Side-chain swaps in a minibinder against a PPOX class F420-dependent oxidoreductase

The target is a PPOX class F420-dependent oxidoreductase from Chloroflexota, or possibly one domain of it: MAKQSLVERIPESHRYLLADETQAFAWVAAVMPGGGPQLTAVWFNTDGEHILFGTSTGAAKYRYFKANDRVAVSIPDPRDPYKYIQLRGRVELTEEGAVEHTHALSRKYTGQDFNIAPGSVRVMYKVKPQRITLWPPGS

The starting design is a helical minibinder of 78 residues: SEEEERNRVFLAFAEVQLEAMKETAEEYRAEPEKYRQLRAYVREAREAIEQVRTGTGDSEELRARYAQALEANVAVSQ

In silico complex, binder last:
Amino acid sequence: MAKQSLVERIPESHRYLLADETQAFAWVAAVMPGGGPQLTAVWFNTDGEHILFGTSTGAAKYRYFKANDRVAVSIPDPRDPYKYIQLRGRVELTEEGAVEHTHALSRKYTGQDFNIAPGSVRVMYKVKPQRITLWPPGS
Amino acid sequence: SEEEERNRVFLAFAEVQLEAMKETAEEYRAEPEKYRQLRAYVREAREAIEQVRTGTGDSEELRARYAQALEANVAVSQ
């Protein structure tokens, strides 16, 4: 059986939102203690299978995702809020490759490597999509 | 017009997102310079929204102020 990659599941009309030159941001929802959502905008990229973003282990969303791996992501067009990719799924956290990934994100958005604070520990978040939805929907 | 409709939708979108950015800025109260800067960018973008609503402002200026606020909020989240 053939598995479809994340990119293959997204139609051509929306695929540009994942491209580095578009520099879209991902709005990431995490479940906080008590069940409420946290919503933040982050740099992201993809490895073709996951939506990837990062923080230090000192960030609040690190604690939230360690406790609850449910995640939702929205990636709107920076100039057209009616056009977006949304997904729901689970997030895996890893330190493996997180420093290199941090620099890759910084290069995508700023053209420079990231200035990682001395003593901080970087974490990469790998979002595995279970449901993908797109706008515009049919009427 | 389609341009007017797109701008009206952008105003509504921007206000919702700026509220989320203001909430994110509150996490930085213990860093006064960063907190002040994040709050100022959100305030400036909200002022630009009001100027467009009252006919005294430019939608390209609003988009620039919104982008500035968003980029600053995203940078601190890294």

Every structure and every effect on binding described here comes from computation, not measurement.

The starting site is rich in aromatic side chains. On the binder's first helix, V9 lies against target Y82, F13 against target P81, and Q17 and M21 against target W27. On the third helix, L70, E71 and V74 share a patch formed by target F25, W27, A41, V42 and W43, while binder E60 and R63 sit near target R79. The binder's last residue, Q78, reaches target W43, F114 and R122. Each variant is compared with the parent, the best design up to that point.

1. Y28F/E71P changes a loop tyrosine with no steady target contact and a third-helix glutamate that rests on target F25. The variant is predicted to bind much more tightly and becomes the parent. F28 now touches target A59, and P71 stays on target F25. Binder F13, A20 and E27 gain contacts with target Y82, W27 and A60, respectively, while binder E60 and R63 leave target R79, giving up both a salt bridge and a likely repulsion. Each swap removes a polar group, which may favor close packing, but their contributions cannot be separated.

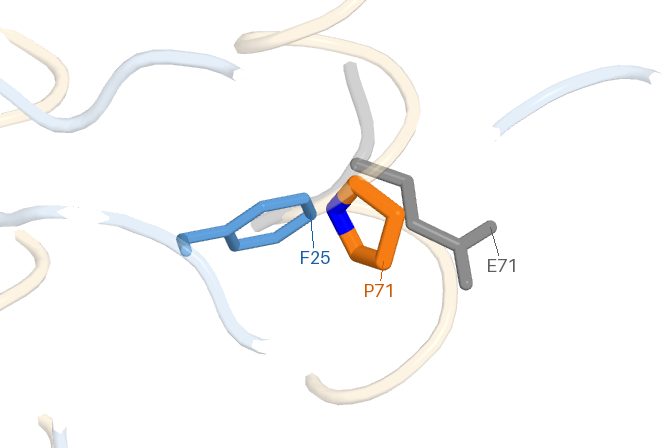
E71P beside target F25, with the old side chain gray, the new one orange and target residues blue, as in all the close-ups. Throughout, dashed lines are the polar contacts of just the one model drawn; the text goes by what most predictions agree on, which may be fewer bonds.

2. A20I/L70I replaces a first-helix alanine touching target W27 and L39, and a third-helix leucine touching target F25 and W27. The pair is expected to hurt badly, so the parent stays. I20 keeps the alanine's partners, but I70 and binder Q17 both lose target W27. Isoleucine branches close to the backbone, and its shape may fit poorly around this tryptophan at either position.

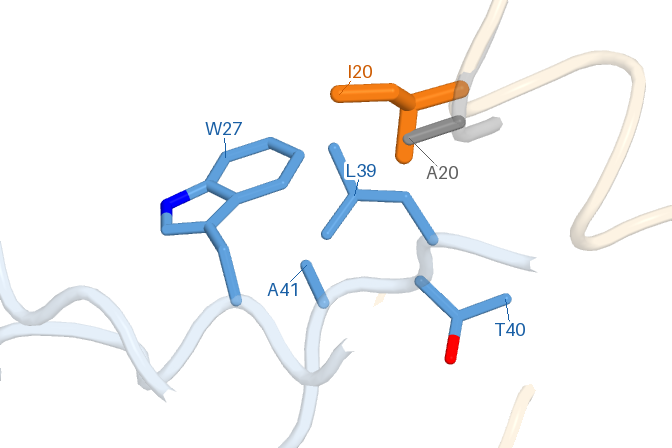
A20I with target W27, L39, T40 and A41.

3. P71W/Q78Y introduces two aromatic side chains. In the parent, P71 touches target F25, while Q78 lies against target W43 and F114 and hydrogen-bonds through its backbone to target R122. This variant is expected to be a weaker binder and is set aside. W71 adds target Y109, and Y78 adds target T102 and L105, including a hydrogen bond to the T102 backbone. Elsewhere, binder E27 loses its salt bridge to target K61 and F28 leaves target A59. The large rings may shift the binder, buying local contacts at the expense of distant ones.

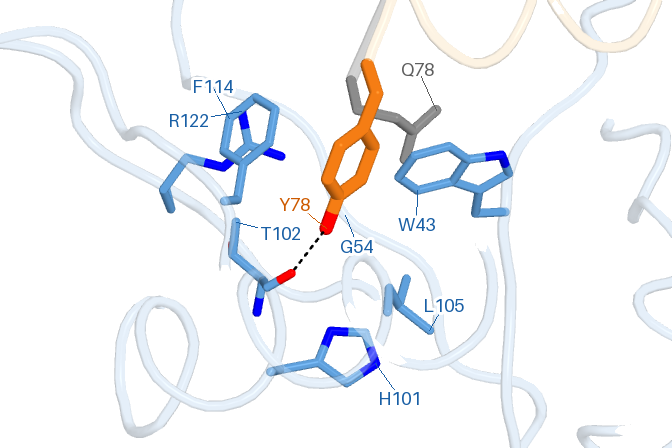
Q78Y among target W43, G54, H101, T102, L105, F114 and R122.

4. A20M lengthens the small side chain that faces target W27 and L39. Predicted binding is much weaker, and alanine is retained. Methionine finds no new partners, and binder F13 loses target Y82. The first helix probably sits so close to the target here that extra bulk displaces it.

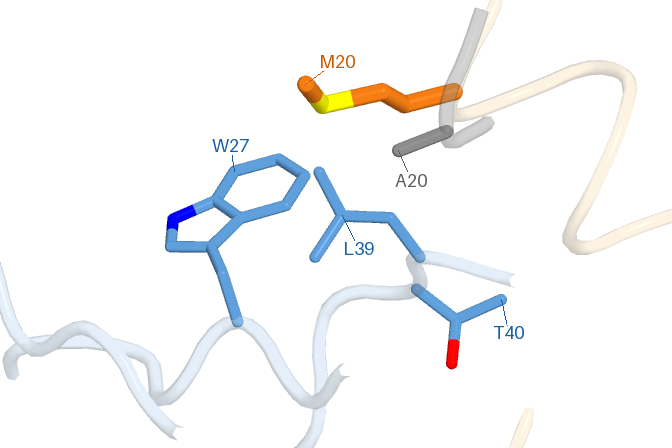
A20M with target W27, L39 and T40.

5. Y35R swaps a second-helix tyrosine that has no steady contact with the target. The change is expected to help and is carried forward. Arginine makes no steady contact either, so the interface does not explain the gain. An effect on the binder's own fold or surface charge is possible.

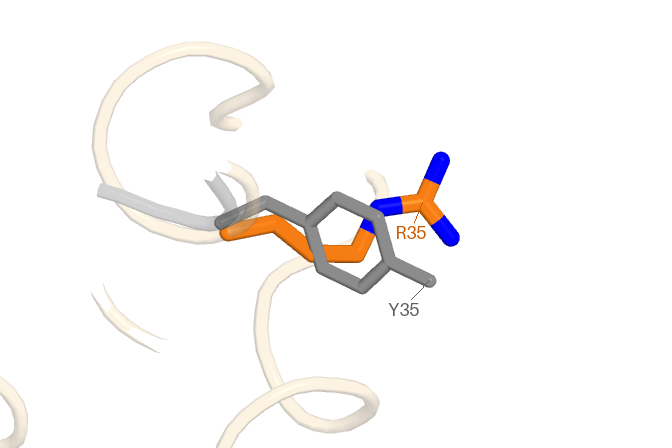
Y35R, with no target residue close enough to draw.

6. P71M puts a long, flexible, nonpolar side chain in place of the proline on target F25. The variant is predicted to bind far more weakly and is dropped. It has no reliable placement on the target, so its contacts cannot be interpreted. Hydrophobic reach alone seems not to be what this position needs.

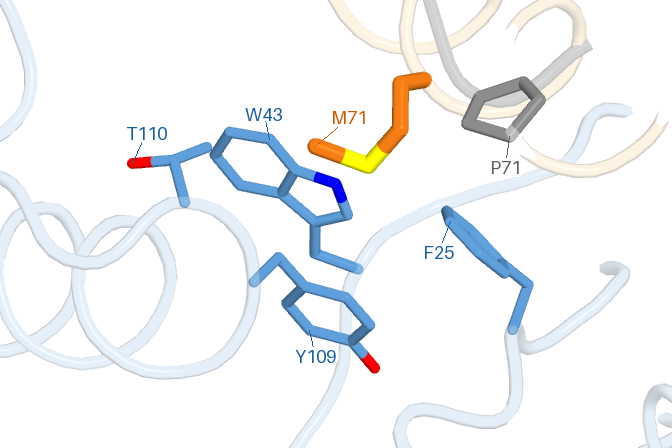
P71M near target F25, W43, Y109 and T110.

7. Q51K adds a positive charge at a second-helix position with no steady target contact. Predicted binding is essentially unchanged, and the parent keeps Q51. Lysine also stays clear of the target, consistent with an exposed position that accepts either polar side chain.

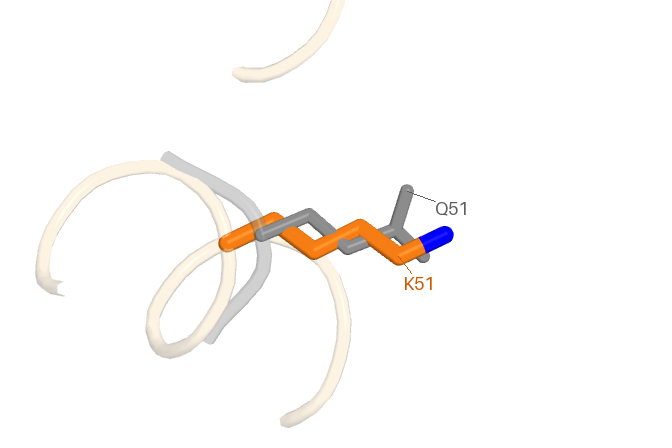
Q51K, with no target residue within drawing range.

8. L70F/V74Y changes neighboring turns of the third helix, where L70 contacts target F25 and W27, and V74 contacts target F25, A41, V42 and W43. The result is expected to be a much weaker binder, and neither swap is kept. No dependable binding arrangement emerges. The compact aliphatic residues may already fill this patch, leaving too little room for one or both rings.

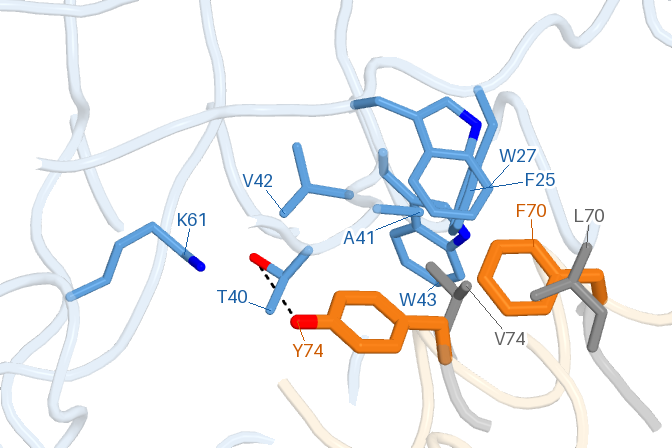
L70F/V74Y with target F25, W27, T40, A41, V42, W43 and K61.

9. E23K reverses the charge of a first-helix residue lying against target Q38 and T40. This is expected to hurt severely, so glutamate stays. K23 makes no steady contact, binder E27 loses its packing on target K61 and its hydrogen bond to that residue's backbone, and F28 loses target A59. A positive charge may be unwelcome so near target K61, with the disturbance spreading along the helix.

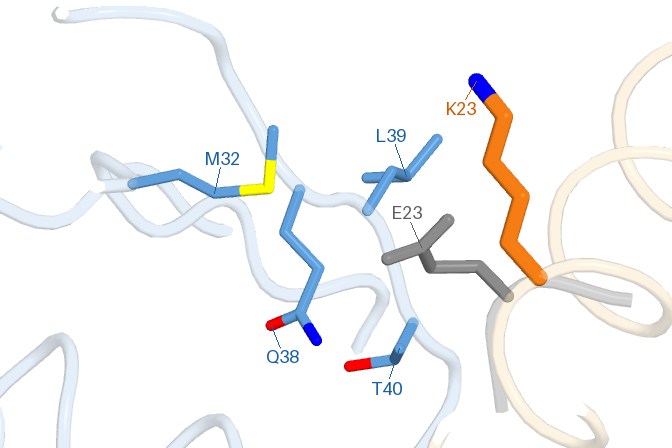
E23K with target M32, Q38, L39 and T40.

10. Q78L replaces the terminal glutamine, which touches target W43 and F114 and makes a backbone hydrogen bond to target R122. The variant is predicted to bind much more weakly and is discarded. Its position on the target is uncertain. Despite the aromatic neighbors, this spot may prefer a side chain with a polar tip, although no particular side-chain hydrogen bond from Q78 accounts for that.

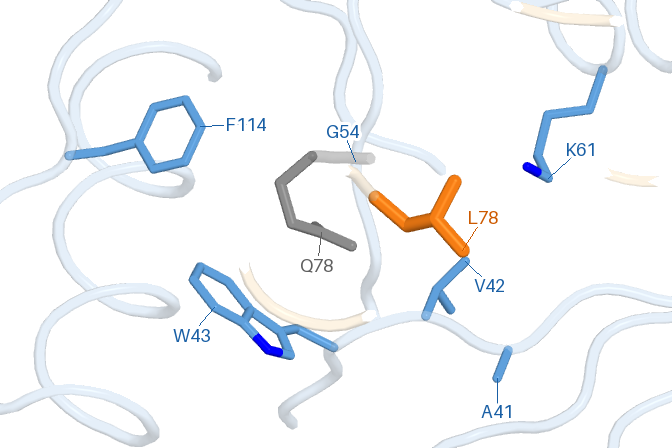
Q78L laid onto the parent's pose, with target A41, V42, W43, G54, K61 and F114.

11. L70A trims the leucine that spans target F25 and W27. A far weaker binder is predicted, and leucine is kept. Alanine has no steady contact with either ring. This single swap suggests that leucine's nonpolar bulk matters, while the paired variants containing isoleucine or phenylalanine hint that shape matters too.

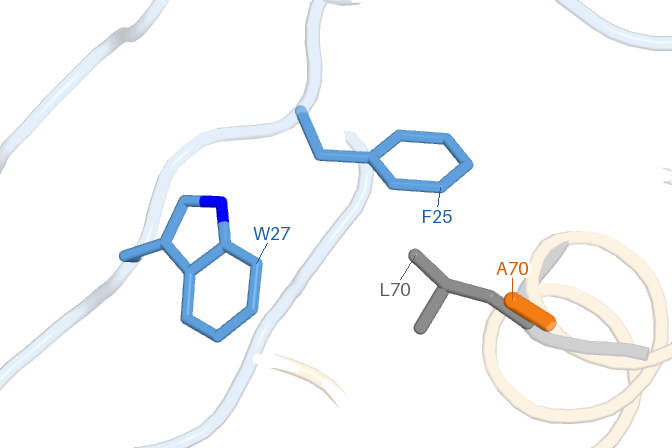
L70A with target F25 and W27.

12. E27I changes a glutamate at the end of the first helix. In the parent it hydrogen-bonds to target Q38 and the backbone of target A60 and K61, packs against those last two, and forms a salt bridge with K61. The swap is expected to hurt greatly and is not adopted. The variant settles into no trustworthy pose. Isoleucine can supply neither the charge nor the side-chain hydrogen bonds, so the glutamate probably acts as a polar anchor.

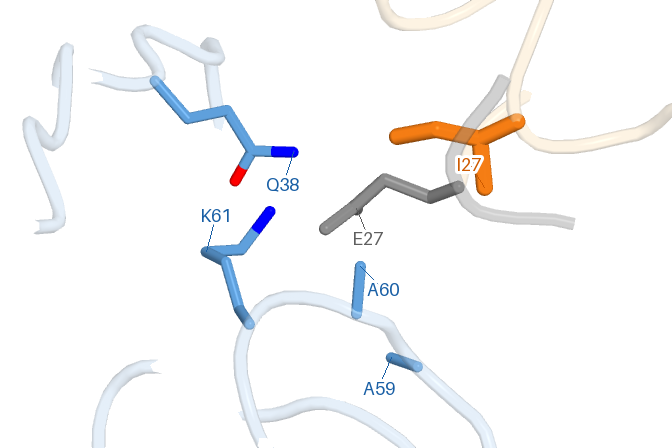
E27I with target Q38, A59, A60 and K61.

13. A20I/E23Y/E27D alters a stripe of the first helix, where A20 touches target W27, E23 touches target Q38 and T40, and E27 engages target Q38, A60 and K61. Binding is predicted to be much weaker, and the parent stands. Where this variant sits is unclear. Aspartate keeps the charge but may be too short for the glutamate's hydrogen bonds, though added bulk at 20 or 23 could equally be responsible.

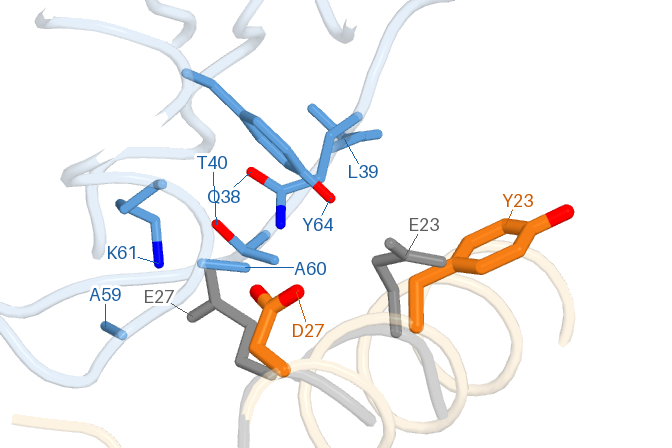
E23Y/E27D laid onto the parent's pose, with target Q38, L39, T40, A59, A60, K61 and Y64.

14. A30G/L62A/N73S shrinks one loop residue and two third-helix residues, none in steady contact with the target. The variant is expected to be a stronger binder, and all three swaps pass into the parent. The new residues make no steady contacts either. Binder E23 loses target T40, L70 loses target F25, and E27 loses its hydrogen bond to target Q38. The contacts therefore do not explain the gain, and no single swap can be credited.

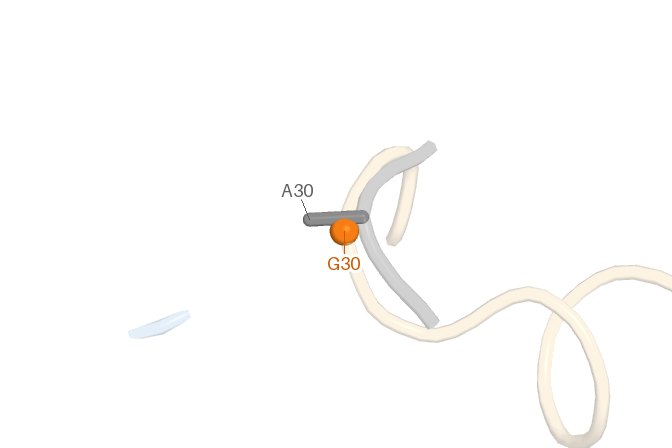
A30G, with no target residue near enough to show.

15. E31Q neutralizes a loop glutamate that only grazes target S56 and G58. This variant is predicted to bind far more weakly, so E31 remains. Q31 has no steady contact. Binder E27 regains its hydrogen bond to target Q38 and V9 picks up target P81, but E27 loses target A59 and its hydrogen bonds to the backbone of target A60. The charge at 31 may help position the loop and the anchor just before it.

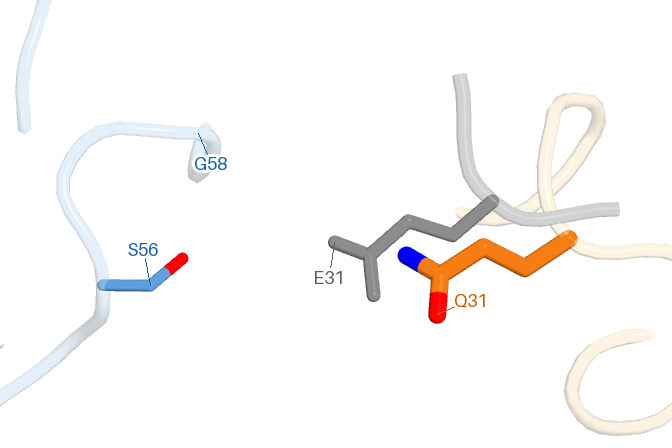
E31Q near target S56 and G58.

16. P71R replaces the proline on target F25 with a long, positively charged side chain. The swap is expected to help, and the variant becomes the parent. R71 still lies on F25 and adds hydrogen bonds to target Q23 and the backbone of target Y109. Binder E23, E27 and L70 recover the contacts lost in variant 14. Arginine probably suits this spot because its stem covers the ring while its tip donates hydrogen bonds, which methionine cannot do.

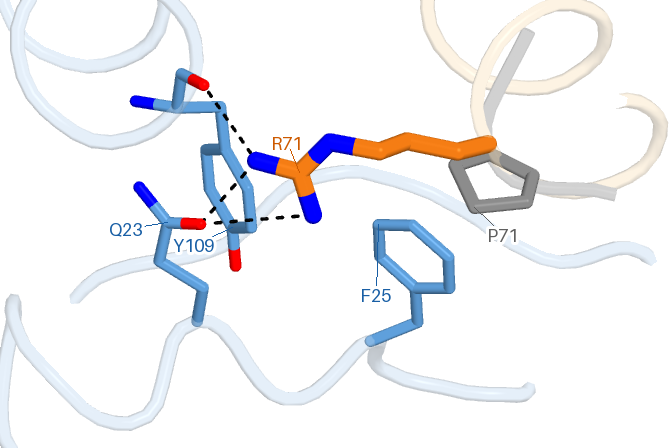
P71R with target Q23, F25 and Y109.

17. R71F/V74Q changes the arginine that engages target Q23, F25 and Y109, and the valine seated among target F25, A41, V42 and W43. The pair is expected to hurt considerably and is not kept. F71 touches target F25 and Y109 but cannot make arginine's hydrogen bonds. Q74 hydrogen-bonds to the backbone of target A41 but loses target V42, and binder E27 loses a hydrogen bond to the backbone of target A60. Either the missing polar tip at 71 or the polar group brought into a nonpolar patch at 74 could explain the loss.

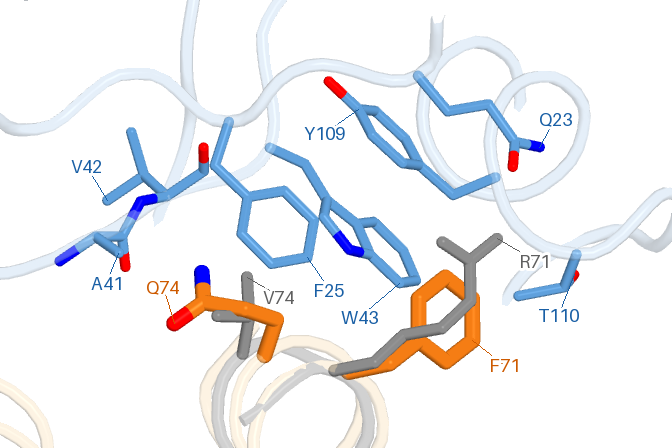
R71F/V74Q with target Q23, F25, A41, V42, W43, Y109 and T110.

The best design is variant 16, which has a confidently modelled interface and is predicted to bind much more tightly than the start. It carries Y28F/A30G/Y35R/L62A/E71R/N73S: SEEEERNRVFLAFAEVQLEAMKETAEEFRGEPEKRRQLRAYVREAREAIEQVRTGTGDSEEARARYAQALRASVAVSQ

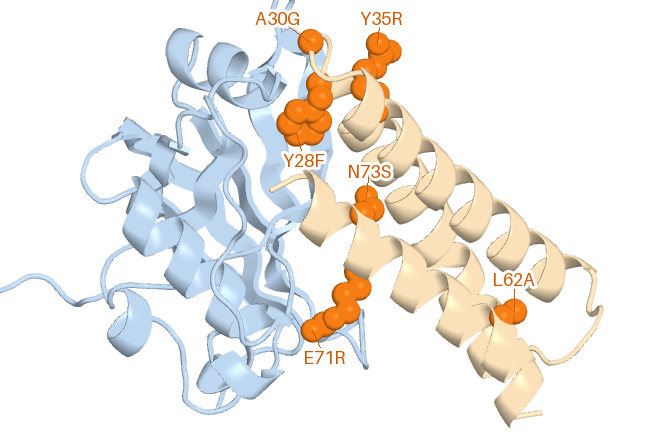
The final complex, with the target pale blue, the binder pale orange and the side chains that differ from the start shown as orange spheres.

For this target, the predictions favor close nonpolar packing flanked by polar anchors. On the binder's first helix, V9 and F13 cover target P81 and Y82, while Q17 and a small A20 lie against target W27. Glutamate is preferred at binder 23, against target Q38 and T40, and at 27, where it engages target Q38, A60 and K61. In the following loop, F28 rests on target G58 and A59, and E31 is worth keeping despite its faint contact.

On the third helix, the predictions favor leucine at 70 and a compact nonpolar residue such as valine at 74, over the patch formed by target F25, W27 and W43. Arginine at 71 combines packing with hydrogen bonds to target Q23 and Y109, and glutamine suits the end of the chain beside target W43 and F114. They disfavor bulk at 20, a positive charge at 23, loss of the acid at 27 or 31, trimming L70, and methionine at 71 or leucine at 78. Extra aromatic rings at 70, 71, 74 and 78 also fare poorly, though they appear only in paired swaps.